Mutations in a nanobody against a Pseudoalteromonas response regulator receiver protein

The target was a response regulator receiver protein from Pseudoalteromonas, possibly a single domain of it: MIKKTLLSLGCILALSSFGAFASGKWHTSKINSVYPTSQGGFVLTFKTNAPDCSQAINAVNKYHYVEVNKHSMTIEGANKIYSLALMAAASGKAMSFYYDSTSDKCYINRAHVQF

The starting nanobody, numbered sequentially rather than by an antibody scheme: DVQLVESGGGLVQAGGSLRLSCAASGFTFSNYIMYWGRQAPGKGREWVSGINNDGDITAYASSVKGRFTISRDNAKNTLYLQMNNLKPEDTALYYCVKLRFPVNGPPSDDGDEFYWGQGTQVTVSS

Modelled complex:
């Protein structure tokens, strides 16, 4: 049986649903608020809105979710992004973040702060 | 005892302007996101505009963008809506709306609670 043929076709179709965001976008802004939740995740808002985060107008500052065990987010990953967010907020530095522009939760799964 | 008292509504001809005010009391106004909502006759409530607690981020329904301007004066605990180039379809009861919680927190899965004022009537004649 040719294992490589089945894996290549299945992997191609499965890759369209992998944990990386299909329409991920980068945005850079200073943090406005940090809102942890009891489920081990948190929500960030920013001083400037990410233009491709589609949320209803009642989300005036758009909400960017980090939810443990969702969107390929582990508790360890969430904790690292949370620590980076706290440092950026406390020091007044902008955070660059990679978010899912197709989700109404505009999930974050990568972040960067330049010193 | 949260109070939201809207004023400045009235009858105006199409193309005219009105400025709505909302006097807020019973809470720390500067900690809350504020909104204008409206309800046209025979229609459900809809969001018109929102403004964050500092006043530096605003949002508008597409039907009013470019014609309406939301603002706030945190020293006077007052929310404003400047409405220009009014159209008959803007006829509605306009409400000042406060988010239930004091911080810019995310909506819950079962929906957010909002406090709505009594409203001020805006009628735009053709």
């Amino acid at each position: 049986m040719i294992k490589k043929t089945l894996l290549s076709l299945g992997c191609i179709l499965a890759l369209s649903s992998f944990g990386a965001f299909a329409s991920g976008k980068w945005h850079t802004s200073k943090i406005n608020s940090v809102y942890p939740t009891s489920q081990g995740g948190f929500v960030l808002t920013f001083k400037t809105n990410a233009p491709d985060c589609s949320q209803a107008i009642n989300a005036v500052n758009k909400y960017h979710y980090v939810e443990v065990n969702k969107h390929s987010m582990t508790i360890e990953g969430a904790n690292k992004i949370y620590s980076l967010a706290l440092m950026a907020a406390a020091s007044g530095k902008a955070m660059s973040f990679y978010y899912d522009s197709t989700s109404d939760k505009c999930y974050i799964n990568r972040a960067h702060v330049q010193f | 005892d949260v109070q939201l008292v809207e004023s400045g509504g009235g009858l105006v001809q199409a193309g005219g302007s009105l400025r709505l005010s909302c006097a807020a009391s019973g809470f720390t106004f500067s900690n809350y996101i504020m909104y204008w909502g409206r309800q046209a006759p025979g229609k459900g409530r809809e969001w018109v505009s929102g403004i964050n607690n500092d006043g530096d981020i605003t949002a508008y329904a597409s039907s009013v963008k470019g014609r309406f301007t939301i603002s706030r004066d945190n020293a006077k605990n007052t929310l404003y809506l400047q409405m220009n180039n009014l159209k008959p379809e803007d006829t509605a009861l306009y409400y000042c709306v406060k988010l239930r919680f004091p911080v810019n927190g995310p909506p819950s899965d079962d929906g957010d609670e909002f406090y709505w004022g009594q409203g001020t009537q805006v009628t735009v004649s053709s």

All structures and effects on binding here are a model's predictions, presumably reasonable ones, and none was measured.

Mutant 1. Binder Tyr35, in CDR1, went to Thr. The tyrosine had hydrogen-bonded to the backbone of target Asn58 and packed against Asn58 and Val60. The mutation reduced predicted binding relative to the starting design, which remained the reference. The mutant could not be placed reliably on the target; threonine was probably too short to replace either the bond or the ring's packing.

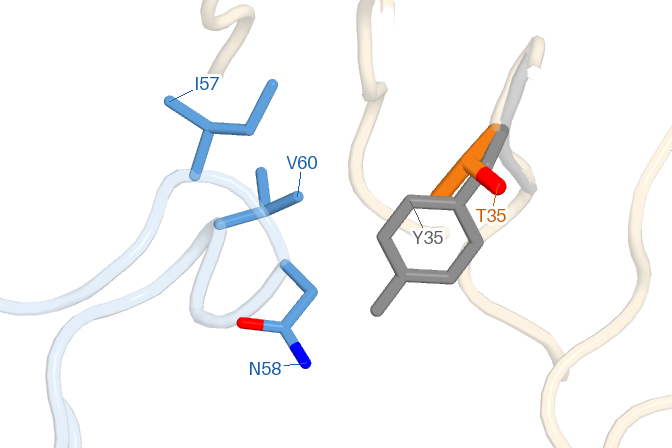
Tyr35 to Thr, overlaid on the earlier pose near target Ile57, Asn58 and Val60, with the old side chain gray, the new one orange and target residues blue. In every panel, a dashed line is a polar contact in that particular model; the description keeps to bonds found in a majority of the models.

Mutant 2. Binder Ala59 (CDR2) went to Thr and Phe114 (CDR3) to Tyr. The alanine had rested against target Ile57, while the phenylalanine had no stable contact. With this pair, the binder likely ranked far above the reference, and it became the new reference. Thr59 kept the packing and hydrogen-bonded to the backbone of target Ile57, and Tyr114 bonded to target Asn58. Each mutation added a hydroxyl that presumably helped fasten the same target loop, though their shares could not be separated.

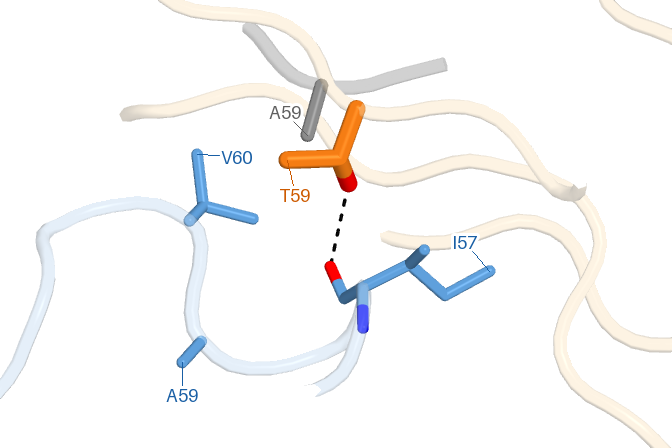
Ala59 to Thr, with target Ile57, Ala59 and Val60.

Mutant 3. Binder Gly50 (CDR2) went to Ser and Gly105 (CDR3) to Met. In the reference, Gly50 grazed target Val60 and Gly105 had no consistent partner. For predicted binding, the pair was very harmful, and no trustworthy pose emerged. A side chain at 50 may have crowded Val60, or methionine may have disturbed CDR3.

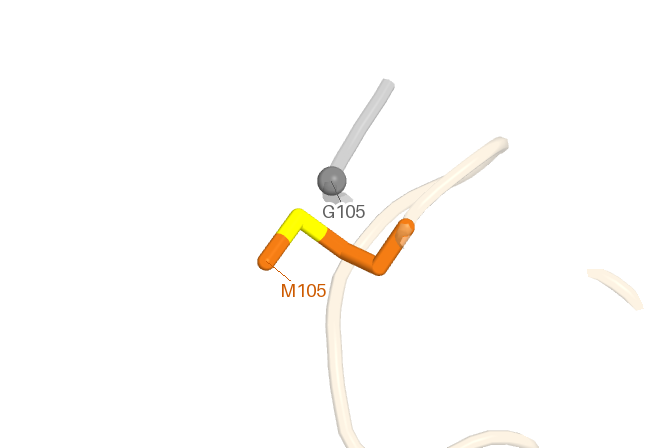
Gly105 to Met, overlaid on the earlier pose, with no target residue close enough to draw.

Mutant 4. The same binder glycines, one skimming target Val60 and the other without a steady contact, were changed again: Gly50 to Asn and Gly105 to Tyr. With both in place, the binder was expected to hold the target much more loosely. Again the pose was uncertain. Lack of room at 50 would explain this result and the previous one, but neither glycine had been replaced alone.

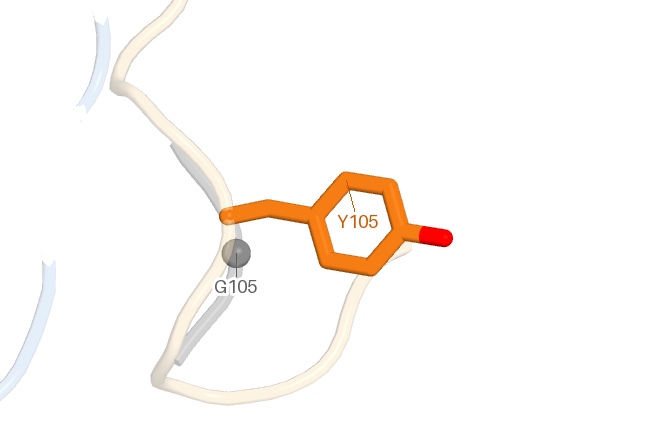
Gly105 to Tyr, overlaid on the earlier pose, with no target residue within drawing range.

Mutant 5. Binder Ile57 (CDR2) went to Pro and Pro106 (CDR3) to Ala. The isoleucine had packed against target Asn49 and Val60, and the proline against target Tyr35. Together the mutations sharply reduced predicted binding, leaving no dependable model of the complex. Proline might have distorted the CDR2 backbone, while alanine might have loosened CDR3 and offered less surface to the target's ring.

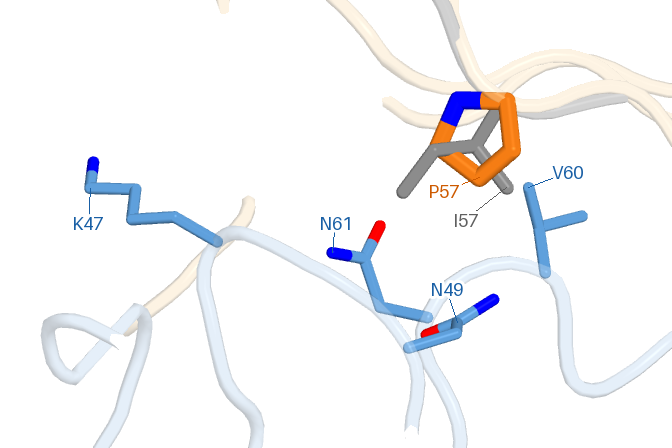
Ile57 to Pro, overlaid on the earlier pose near target Lys47, Asn49, Val60 and Asn61.

Mutant 6. In the binder's CDR3, Asn104 went to Gly and Gly105 to Ile. Asn104 had only brushed target Asn32 and Ser33, and Gly105 had no regular contact. With these mutations, the binder likely ranked above the reference, and both were carried forward. Ile105 packed on target Tyr35, while Gly104 lay lightly against target Ser33, Tyr35, Thr45 and Tyr63. Binder Pro106 now reached target Val43, Tyr63 and Tyr65 as well as Tyr35. A flexible glycine beside a hydrophobic residue plausibly let the loop settle onto this aromatic patch.

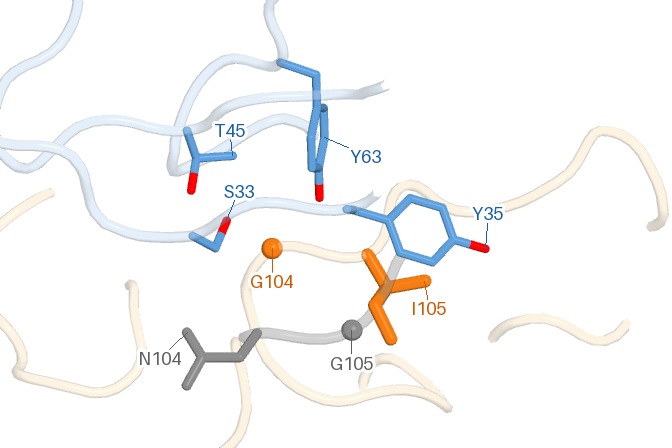
Asn104 to Gly and Gly105 to Ile, with the old binder overlaid on the new pose near target Ser33, Tyr35, Thr45 and Tyr63.

Mutant 7. Binder Pro106 went to Tyr and Tyr114 back to Phe. The proline had sat among target Tyr35, Val43, Tyr63 and Tyr65, and Tyr114 had bonded to target Asn58. The combination was very harmful to modelled binding. Phe114, lacking the hydroxyl, lost its contact, and Tyr106 missed Tyr63. Binder Gly104 gained a backbone hydrogen bond to target Ser33, but Ile105 came off target Tyr35. Both the lost Asn58 bond and the rearranged loop could have contributed.

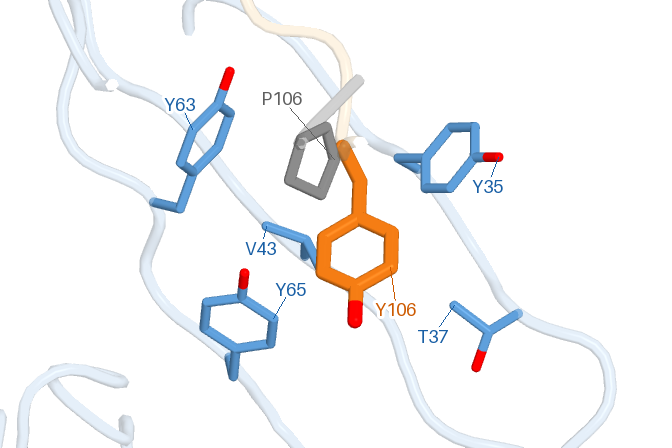
Pro106 to Tyr, with target Tyr35, Thr37, Val43, Tyr63 and Tyr65.

Mutant 8. Binder Ile33 (CDR1) went to Leu and Gly104 to Ser. Ile33 had packed on target Val60, and Gly104 had skimmed target Ser33, Tyr35, Thr45 and Tyr63. So changed, the binder was predicted to bind more loosely. Leu33 only grazed target Val60 and Asn61, and Ser104 added no firm contact. Leucine, branching farther from the backbone, may have fitted Val60 less well, or serine may have restricted the loop.

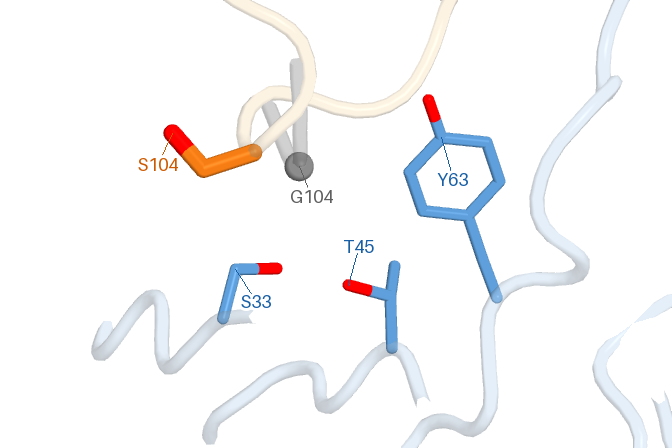
Gly104 to Ser, with target Ser33, Thr45 and Tyr63.

Mutant 9. Binder Ile33, against target Val60, went to Val, and Pro106, among target Val43 and the tyrosines, went to Arg. The mutations lowered predicted binding. Val33 still packed on Val60. Arg106 kept contact with target Tyr35, Tyr63 and Tyr65 and hydrogen-bonded to Tyr65, but left Val43. That made the long, charged arginine the likelier cause, although it was not tested alone.

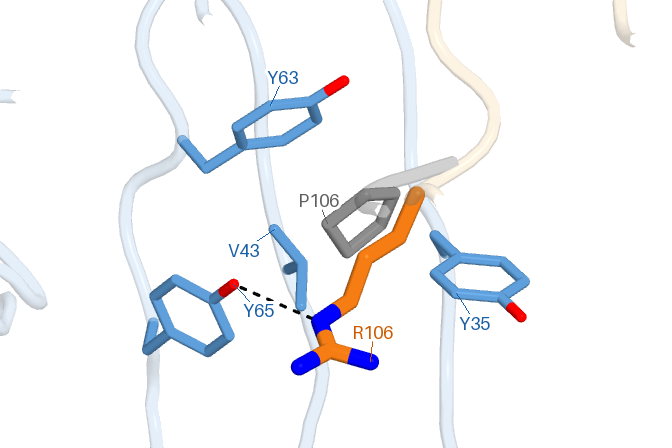
Pro106 to Arg, with target Tyr35, Val43, Tyr63 and Tyr65.

Mutant 10. Binder Gly104 went to Asp and Ile105 back to Gly. The glycine had made only glancing contacts, whereas the isoleucine had packed on target Tyr35. With this pair, the binder likely ranked below the reference. Asp104 merely brushed its polar neighbours on the target, and Gly105 exchanged the packing for a backbone hydrogen bond to target Tyr63. That was probably a poor trade, perhaps compounded by an unpaired charge.

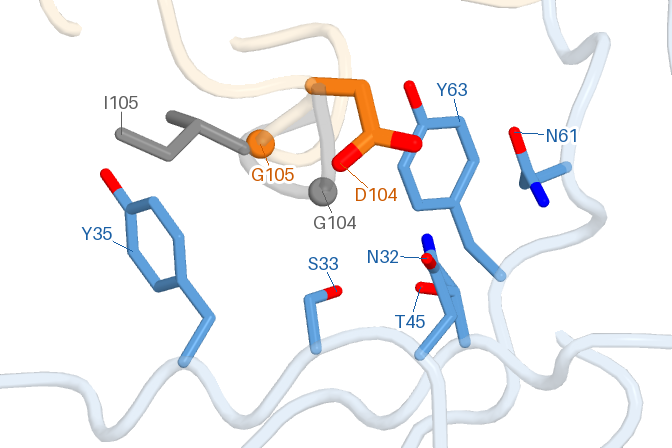
Gly104 to Asp and Ile105 to Gly, with target Asn32, Ser33, Tyr35, Thr45, Asn61 and Tyr63.

Mutant 11. Binder Leu99, in CDR3 and just within reach of target Tyr63, went to Tyr. For predicted binding the mutation was beneficial, and this mutant became the reference. Tyr99 touched Tyr63 just as lightly, so the contacts did not explain the gain. The ring may have supported the shape of CDR3.

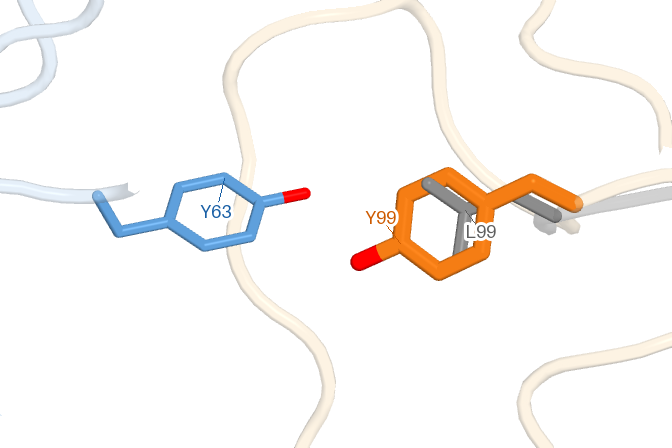
Leu99 to Tyr, with target Tyr63.

Mutant 12. Binder Thr59 went to Gly and Pro106 to Ile. Thr59 had bonded to the backbone of target Ile57 and packed on that residue and Val60; Pro106 had occupied the aromatic patch. Carrying both mutations, the binder was expected to bind far more weakly. Ile106 retained all the proline's partners, whereas Gly59 kept only a faint touch on target Ile57. This pointed to the loss of threonine, without excluding a need for proline's rigidity.

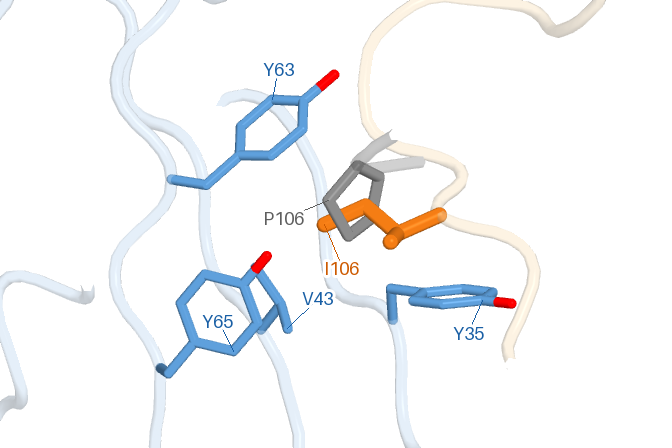
Pro106 to Ile, with target Tyr35, Val43, Tyr63 and Tyr65.

Mutant 13. Binder Ile51 (CDR2), at the edge of target Val60, went to Gln, and Tyr114, bonded to target Asn58, went to Glu. The pair greatly reduced computed binding. Gln51 stayed marginal, Glu114 found no lasting partner, and binder Thr59 slipped off Val60. Glutamate can accept hydrogen bonds but apparently could not stand in for tyrosine, and glutamine may also have unsettled CDR2.

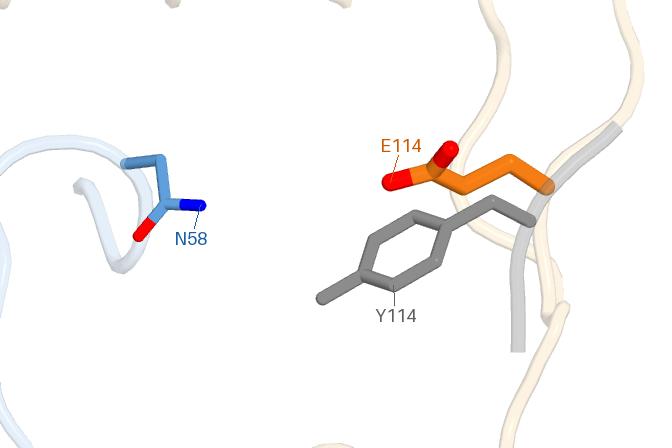
Tyr114 to Glu, with target Asn58.

Mutant 14. Binder Ile105, on target Tyr35, went to Ala, and Tyr114, bonded to target Asn58, went to Ser. With these, the binder likely ranked far below the reference. Ala105 still met target Tyr35, but Ser114 made no steady contact, its hydroxyl presumably falling short. CDR2 also seemed to shift: binder Ile57 picked up target Thr48, while Thr59 lost its packing on target Ile57 and Val60.

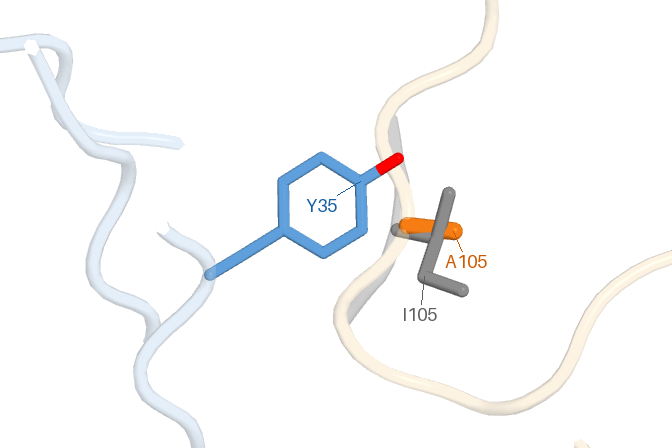
Ile105 to Ala, with target Tyr35.

Mutant 15. Binder Tyr99 went to His and Ile105 to Asn. They had respectively grazed target Tyr63 and packed on target Tyr35. For modelled binding, this was very damaging. His99 had no stable contact. Asn105 stayed on target Tyr35 and made a backbone hydrogen bond to Tyr63, but binder Pro106 lost target Tyr65. The more polar pair probably seated CDR3 less well.

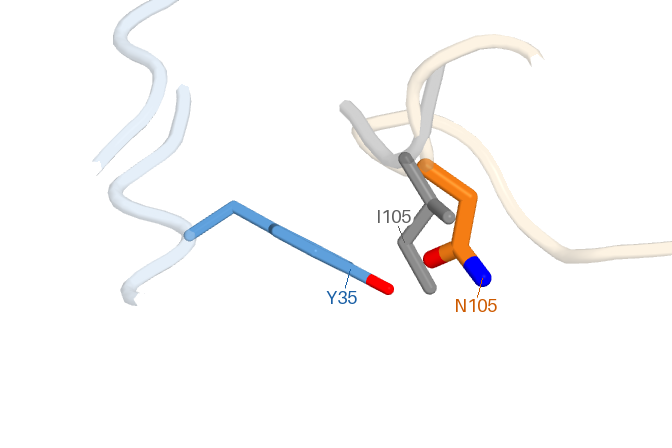
Ile105 to Asn, with target Tyr35.

Mutant 16. Binder Ile105, which lay against target Tyr35, went to Ser on its own. The resulting binder was predicted to bind less tightly. Ser105 still contacted that ring and added a backbone hydrogen bond to target Tyr63. Here the loss could be assigned to position 105, suggesting that isoleucine's hydrophobic bulk was worth more than this bond, as the glycine and asparagine mutants had hinted.

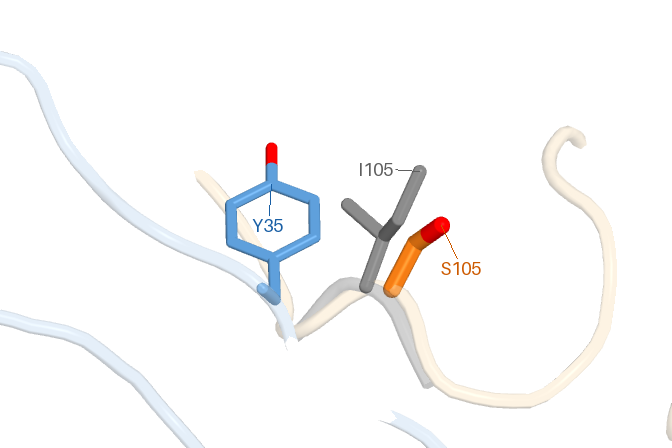
Ile105 to Ser, with target Tyr35.

Mutant 17. Binder Ile33, packed on target Val60, went to Thr. The mutation did essentially nothing to predicted binding, and the reference kept its isoleucine. Thr33 preserved the packing. Isoleucine, valine and threonine all branch at the beta carbon and all held this contact, unlike leucine, so shape seemed to matter more than hydrophobicity.

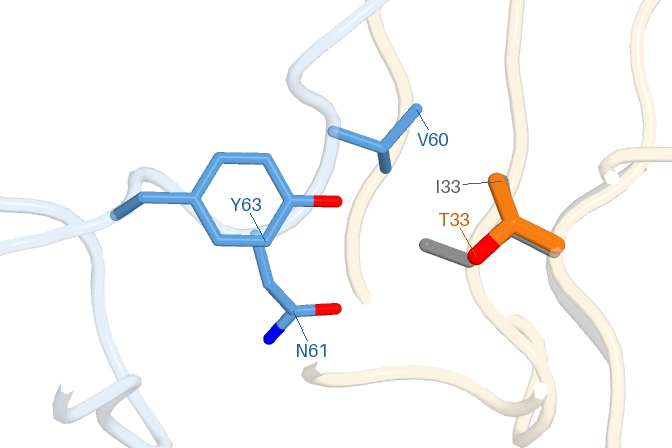
Ile33 to Thr, with target Val60, Asn61 and Tyr63.

Mutant 18. Binder Ile57 went to Phe and Thr59 back to Ala. The isoleucine had packed on target Asn49 and Val60, and the threonine on target Ile57 and Val60, with a bond to the former's backbone. With both mutations, the binder likely ranked far below the reference. Phe57 lay against target Lys47, Thr48 and Asn49, away from Val60, and Ala59 scarcely reached target Ile57. The ring's new contacts apparently could not make up for the lost grip on that loop.

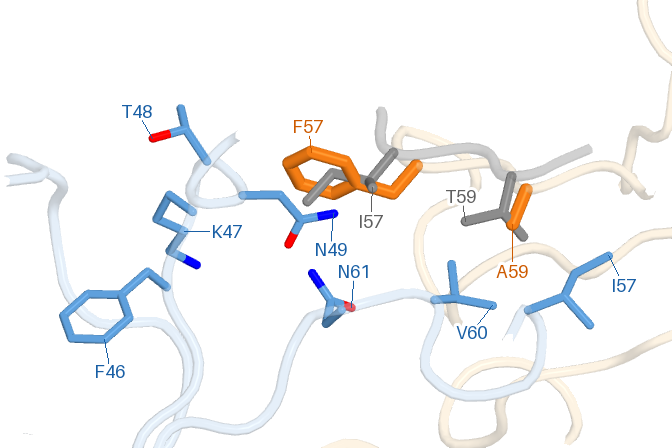
Ile57 to Phe and Thr59 to Ala, with target Phe46, Lys47, Thr48, Asn49, Ile57, Val60 and Asn61.

The best design overall was mutant 11, carrying Ala59 to Thr, Leu99 to Tyr, Asn104 to Gly, Gly105 to Ile and Phe114 to Tyr. It was predicted to bind far better than the start, with a confidently modelled interface.

Its sequence was: DVQLVESGGGLVQAGGSLRLSCAASGFTFSNYIMYWGRQAPGKGREWVSGINNDGDITTYASSVKGRFTISRDNAKNTLYLQMNNLKPEDTALYYCVKYRFPVGIPPSDDGDEYYWGQGTQVTVSS

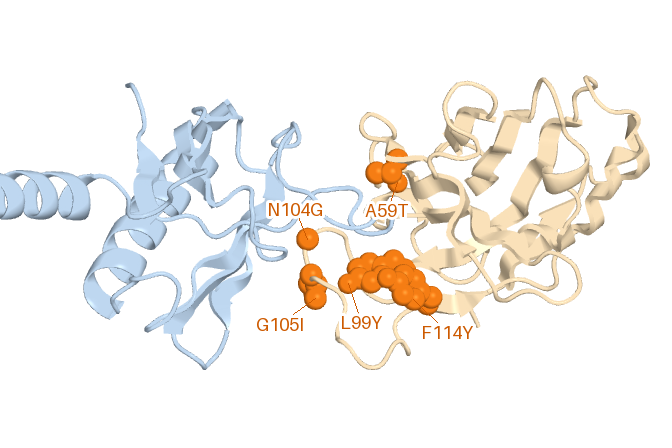
The final complex, with the target pale blue, the binder pale orange and side chains that differ from the start as orange spheres.

The predictions favored a binder that held two parts of the target. On the loop from target Ile57 to Val60, they favored well-placed hydroxyls: binder Tyr35 to the Asn58 backbone, Thr59 to the Ile57 backbone and Tyr114 to Asn58. Around these, binder framework Trp47 packed on target Ile57 and Asn58, while binder Ile57 and a beta-branched residue at 33, Ile or Thr, covered Val60.

On the patch of target Tyr35, Val43, Tyr63 and Tyr65, they favored nonpolar packing from binder Ile105, Pro106 and Pro107, with glycine at 104 and, for unclear reasons, tyrosine at 99.

The clearest things to avoid in the binder were threonine at 35 and serine at 105, each tested alone. Every mutant that replaced Gly50, Ile57, Thr59, Pro106 or Tyr114 also fared worse in the predictions, though always alongside another mutation. New hydrogen bonds to the aromatic patch never made up for lost packing in these models.